The target is the cell division protein ZapE from Actinomycetes.

Target sequence: MPSDCPGAPRPARAPVEPYGDDTLSELAHCADDDATLDDFDALCRHLEAVHLSQHGPLFGGVPSVFLRGLRPVDDQSVALRLAVLAGRLSDRTIPVQVSGVSLDKLCAPELLTGGYRTTYYRATGRLVALARRHP

Starting nanobody, numbered sequentially along the chain: QVQLQESGGGVVGPGGSLRLACAFSGRTDNIRYIAWFRQTPGEERDFVAAISMRRGRTSYGDFVEGRFTITRDNAKNTVNLQMNFLKPEDTADYYCAATVYYFVLFYDTYWGQGTQVTVSS

Predicted structure:
Amino acid sequence: MPSDCPGAPRPARAPVEPYGDDTLSELAHCADDDATLDDFDALCRHLEAVHLSQHGPLFGGVPSVFLRGLRPVDDQSVALRLAVLAGRLSDRTIPVQVSGVSLDKLCAPELLTGGYRTTYYRATGRLVALARRHP
Amino acid sequence: QVQLQESGGGVVGPGGSLRLACAFSGRTDNIRYIAWFRQTPGEERDFVAAISMRRGRTSYGDFVEGRFTITRDNAKNTVNLQMNFLKPEDTADYYCAATVYYFVLFYDTYWGQGTQVTVSS
């Protein structure tokens, strides 16, 4: 670990409220070597285009995920793919930390009145539960 | 895409040493770790050693028992496996593999062509 990393992590109980972008980036930098940090916009662009054919590394696991710059998603295709990803994270009990908007506001209100609303609520609930995990 | 080229295999007597090298090239900025695996005919590939590209953390398969050391040479873009006190049981094709990160939970794996290590009794 770099010697100039921030001091001790936040208190044992992780808040539901999102971090600031810079704080999230610092937390990710000092996290486990295998932790991942992604910009939310970049993730959404990948979810539009990329087959989800490979799911994990040959060696080790993913101890935590950091998502920077969350914003409400209003595209149904992206939201459904995020729901699949949320399920995969939940199945593996991988802690998730975010910046930007809170996880309970991940799906735009328009999506929550449509035919897939149960899927979106389930996905959001899964991510919120993963964000409440503490070290 | 990532390209891997193994070298350093050969024939050695029991108790001997070999040093394998894995040269990596191409789009290498997203490689999270490089690992060595080995395989004998008709069997699954066994994990030998891995090194994290970010912080150099190493891990070894149980059968290694301290006999092998994985290191990275930043100047040459290589990862090396120093293999000491070789046993006939270490005879196998040795493969270098790179795990490349794309985004949340999505990785890809690139493999080299392998290099044969033979420990003759």

All structures and effects described here are computed predictions, and none rests on a binding measurement.

## Trial 1: R55→H

Can histidine stand in for R55 in the binder's CDR2? The arginine forms a salt bridge with target D33 and hydrogen-bonds to the backbone of H29 and A31.

Predicted affinity decreases, so the starting design remains the template. The variant cannot be placed reliably on the target, which leaves the cause open.

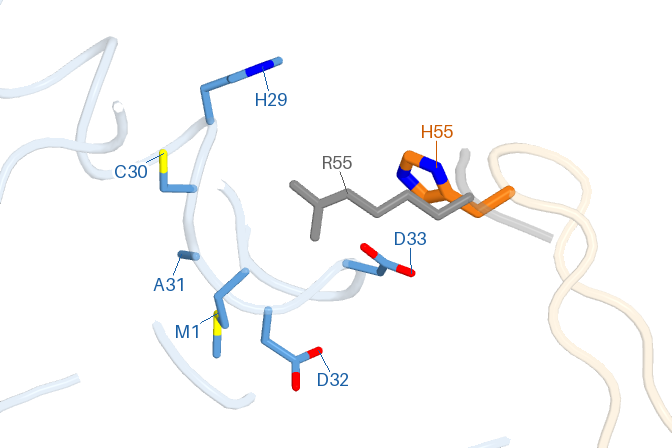
R55→H near target H29, A31 and D33, with the old side chain gray, the new one orange and target residues blue. Each close-up shows one of several predicted models, with close polar atoms joined by dashes; the description keeps to bonds found in a majority of the models.

## Trial 2: R32→K

What does R32→K do in CDR1, where the arginine hydrogen-bonds to the backbone of target A35?

It increases predicted affinity and becomes the template. Lysine bonds to the backbone of target D33 instead, and binder Y101 gains a hydrogen bond to target T36. Other contacts are lost, so the reason is unclear.

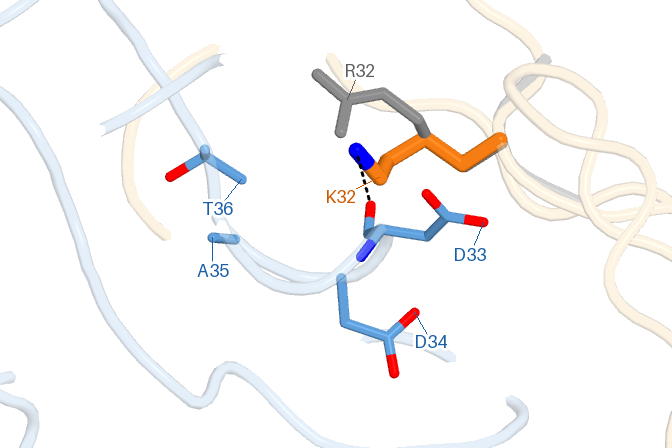
R32→K beside target D33 to T36.

## Trial 3: F103→L and Y107→I

Can two CDR3 rings give way to branched side chains? F103 rests against target L43, H46 and L52. Y107 covers target G56, P57 and V62 and shares a backbone hydrogen bond with H55.

Predicted affinity decreases sharply, and the template stays. No trustworthy complex emerges. Smaller side chains may cover these surfaces poorly, but either substitution could be responsible.

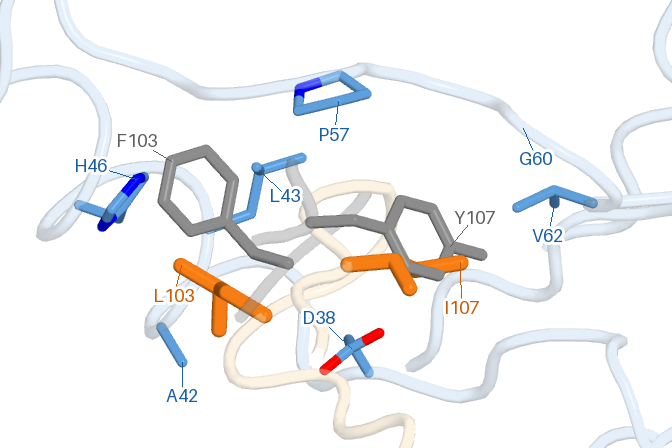
F103→L and Y107→I near target L43, H46, P57 and V62.

## Trial 4: T99→E

How does glutamate fare at CDR3 position 99, where threonine touches only target P57?

Predicted affinity increases, and E99 joins the template. It lies along target P57, L58 and F59 and hydrogen-bonds to the backbone of the last two. The longer side chain probably lets its carboxylate reach this loop's amide groups, outweighing a lost contact between binder W111 and target L58.

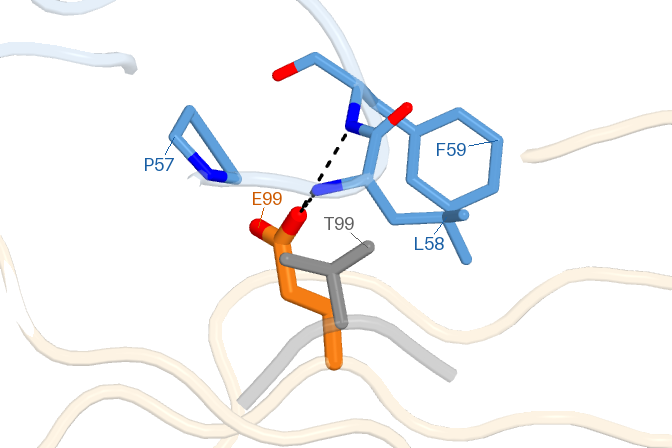
T99→E against target P57, L58 and F59.

## Trial 5: F103→Y and F106→S

What if one CDR3 ring gains a hydroxyl while another becomes serine? F103 contacts target L43, H46 and L52, and F106 now leans on target Q54.

The pair increases predicted affinity and is carried forward. Y103 keeps L43 and H46 and hydrogen-bonds to Q54, while S106 makes little contact. Binder D108 also gains a hydrogen bond to target H55. Removing a bulky ring may let the loop settle, though neither substitution is tested alone.

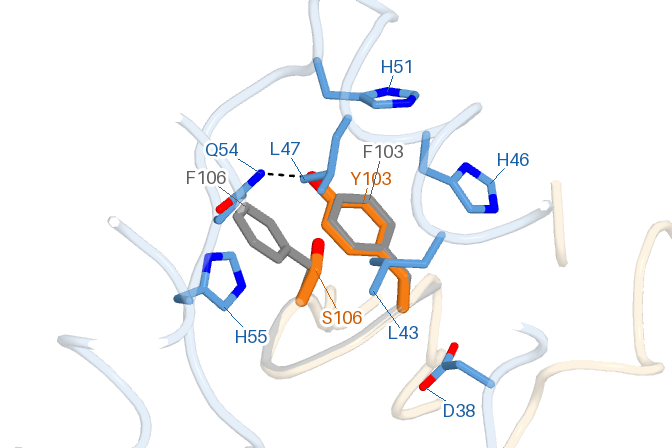
F103→Y and F106→S near target L43, H46, Q54 and H55.

## Trial 6: Y101→K

Would a positive charge suit CDR3 position 101? The tyrosine packs against target T36 and D38 and hydrogen-bonds to both.

A large decrease in predicted affinity leaves the template as it is. Lysine forms a salt bridge with D38 but loses the T36 hydrogen bond, and binder V104 and L105 shed hydrophobic contacts. A flexible chain apparently cannot brace the loop as the ring does.

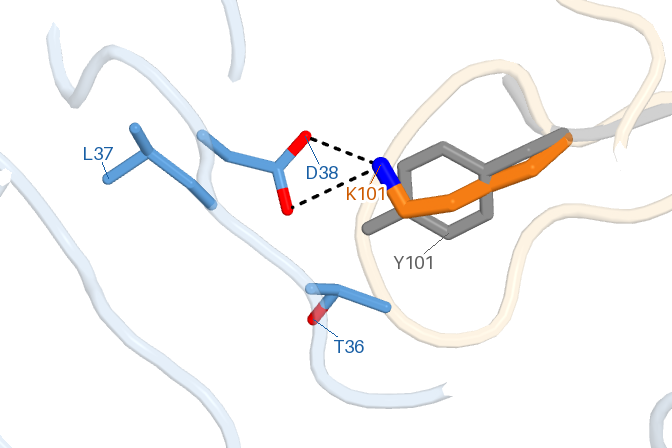
Y101→K beside target T36, L37 and D38.

## Trial 7: R57→I

What happens when isoleucine replaces CDR2's R57, which lies against target D33 in a salt bridge?

Predicted affinity holds about level, and the template keeps R57. Isoleucine only grazes D33, while hydrogen bonds shift elsewhere. The salt bridge seems dispensable, perhaps because two other binder arginines are nearby.

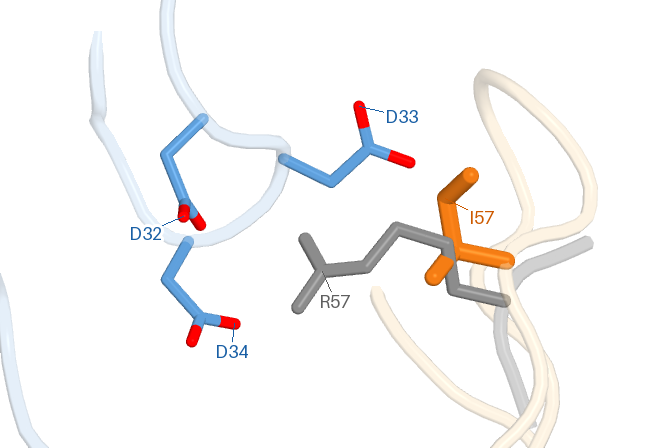
R57→I near target D32, D33 and D34.

## Trial 8: R54→H and L105→G

How do substitutions in CDR2 and CDR3 combine? R54 hydrogen-bonds to the backbone of target A28 and H29, while L105 nestles against target V62, R88 and L89.

Together they decrease predicted affinity steeply and are dropped. H54 bonds to target D33, and G105 makes just a backbone hydrogen bond to target S53. Losing leucine's hydrophobic packing is a plausible cause, but histidine may share the blame.

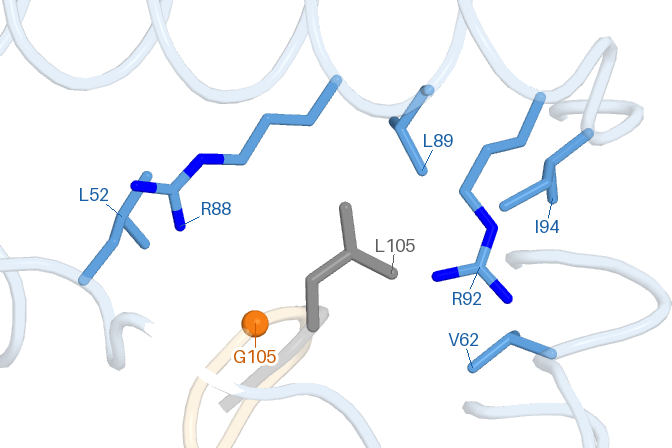
L105→G near target V62, R88 and L89.

## Trial 9: Y102→L and Y103→F

What comes of changing two adjacent CDR3 tyrosines? Y102 just brushes target D38 and H46. Y103 contacts target L43 and H46 and hydrogen-bonds to Q54.

There is little change in predicted affinity, so the template stands. L102 stays peripheral, and F103 trades Q54 for target V50 and L52. This suggests that the ring at 103 matters more than its hydroxyl.

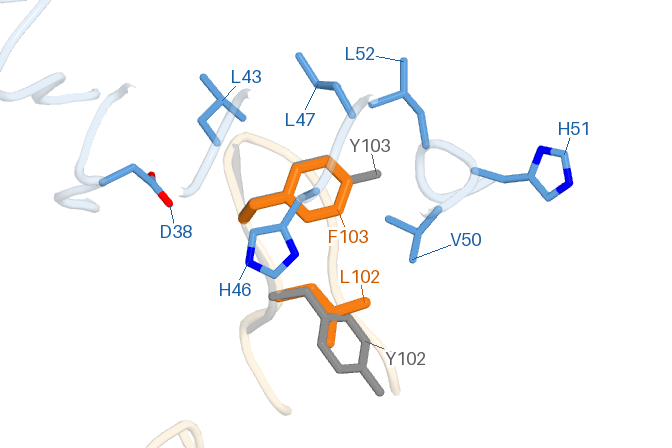
Y102→L and Y103→F near target L43, H46, V50 and L52.

## Trial 10: R55→L and Y102→Q

How does leucine at 55 work alongside glutamine at 102? R55 still holds target D33 by a salt bridge and the H29 and A31 backbone by hydrogen bonds. Y102 hardly meets target D38 and H46.

Predicted affinity increases, making this the template. L55 simply rests on D33, and Q102 remains marginal. The contacts do not explain the gain, and neither substitution can take sole credit. Arginine is evidently not required at 55, so lost charge alone is unlikely to explain the histidine result.

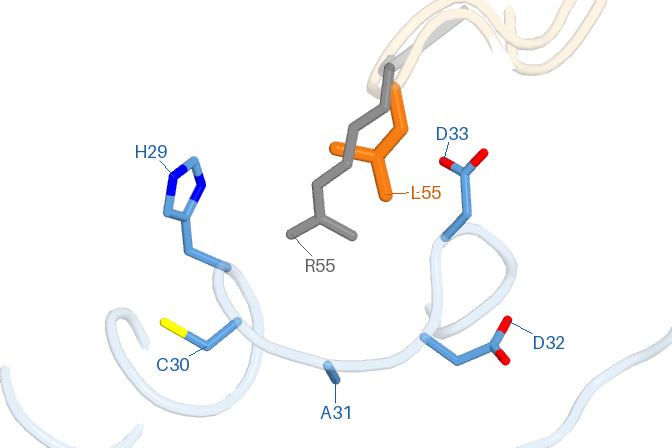
R55→L beside target H29, A31 and D33.

## Trial 11: L55→Q

Does polarity matter at binder position 55, where leucine lies against target D33?

Predicted affinity is essentially unchanged, and L55 stays. Glutamine keeps that contact and adds a hydrogen bond to D33 through its own backbone. The position seems to accept polar and nonpolar chains alike.

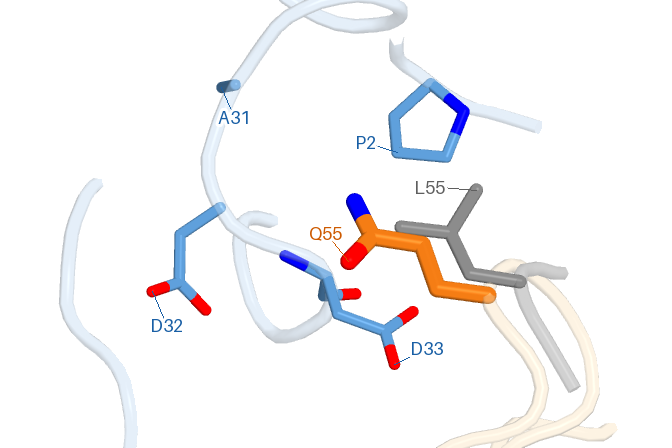
L55→Q near target A31, D32 and D33.

## Trial 12: Y101→G

What if position 101 has no side chain in place of the tyrosine that grips target T36 and D38?

Predicted affinity decreases greatly, and the template retains Y101. The modelled binding position is uncertain. As with lysine, the ring's support is probably missed, and glycine may also loosen CDR3.

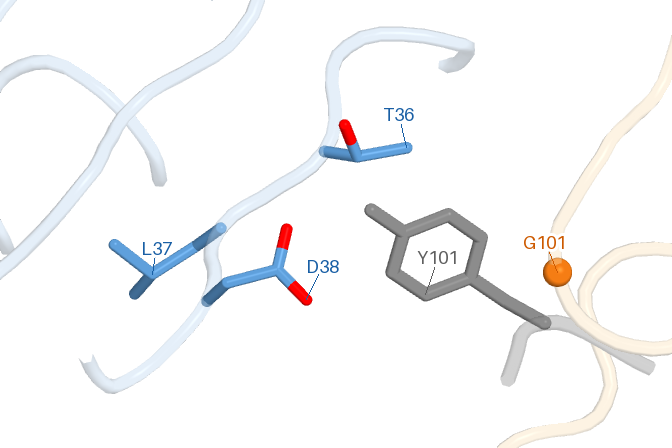
Y101→G laid onto the template's pose, beside target T36, L37 and D38.

## Trial 13: V104→T

Can threonine replace the similarly shaped V104 in CDR3, which sits against target D38, L43 and L89?

The decrease in predicted affinity is large, so valine stays. Threonine hydrogen-bonds to D38 but is surrounded by target L43, V65 and L85. Burying a hydroxyl in this oily pocket likely costs more than the bonding returns.

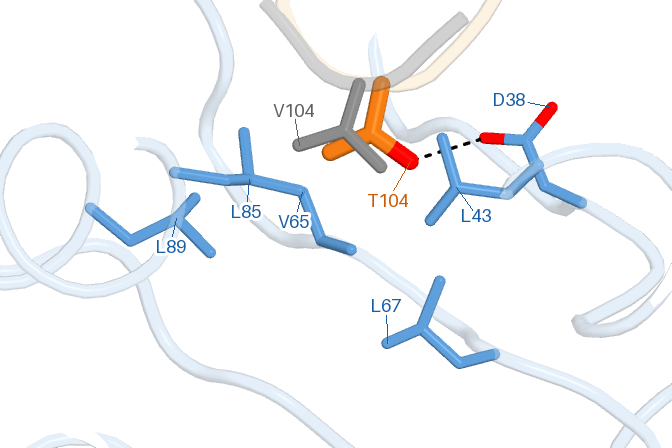
V104→T among target D38, L43, V65, L85 and L89.

## Trial 14: Y33→D

How does aspartate do in place of CDR1's Y33, which touches target D34 and F59 and hydrogen-bonds to D34?

Predicted affinity decreases, and the substitution is set aside. The aspartate still touches F59 but puts a negative charge near D34. Repulsion and loss of the ring probably outweigh a new salt bridge from binder K32 to D34.

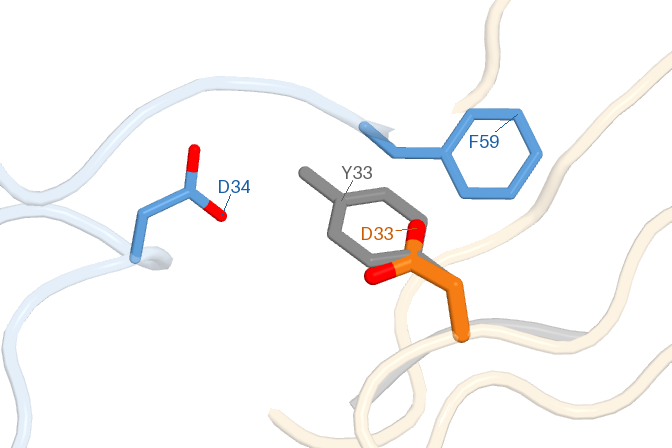
Y33→D near target D34 and F59.

## Trial 15: A35→Y and V104→L

What do larger side chains do at two hydrophobic contacts? Binder A35 touches target F59, and V104 meets target D38, L43 and L89.

They decrease predicted affinity markedly, leaving the template intact. Y35 reaches target L58 and F59, and L104 adds target V65 and L85. However, binder Y33 and A50 lose F59, and E99 loses its hydrogen bond there. Crowding is a likely cause, though the two effects cannot be separated.

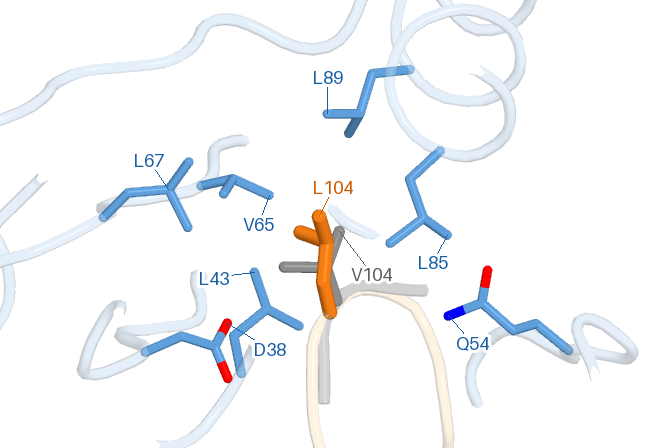
V104→L among target L43, V65, L85 and L89.

## Trial 16: Y33→H and Y101→Q

Can other hydrogen-bonding residues do the work of two tyrosines? Y33 bonds to target D34 and touches F59, while Y101 bonds to target T36 and D38.

Predicted affinity decreases by a wide margin, and both tyrosines stay. H33 keeps only F59 and Q101 only T36, with none of those hydrogen bonds. The loss fits the earlier results at both positions, though each one's share is unknown.

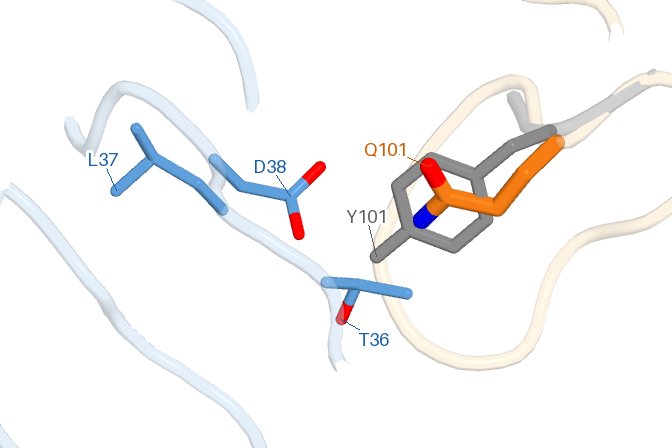
Y101→Q beside target T36, L37 and D38.

## What the target wants

The best design is the template from trial 10, carrying R32→K, T99→E, R55→L, Y102→Q, F103→Y and F106→S. Its interface is modelled with confidence, and its predicted affinity is far above that of the start.

Final sequence: QVQLQESGGGVVGPGGSLRLACAFSGRTDNIKYIAWFRQTPGEERDFVAAISMRLGRTSYGDFVEGRFTITRDNAKNTVNLQMNFLKPEDTADYYCAAEVYQYVLSYDTYWGQGTQVTVSS

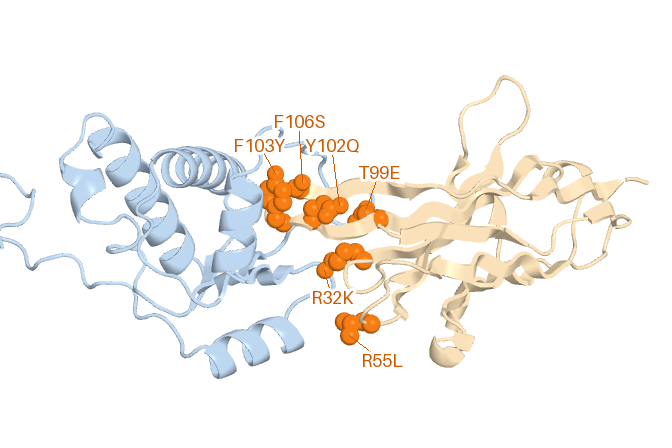
The final complex, with the target pale blue, the binder pale orange and the changed side chains as orange spheres.

The predictions favor an interface carried largely by CDR3: tyrosine at 101 against target T36 and D38, a small nonpolar valine at 104 by target L43 and L89, and glutamate at 99 reaching the backbone of target L58 and F59. With less certainty, since they change only in pairs, they favor an aromatic ring at 103, leucine at 105 and tyrosine at 107.

In CDR1, lysine is preferred at 32 and tyrosine at 33, the latter spanning target D34 and F59. Binder positions 55, 57 and 102 look more forgiving, although histidine at 55 fares poorly.

The predictions argue against replacing Y101, burying a polar group at 104, placing an acid beside target D34, or enlarging 35 and 104 together. At this site, a new salt bridge or hydrogen bond is not expected to make up for a side chain that fits poorly.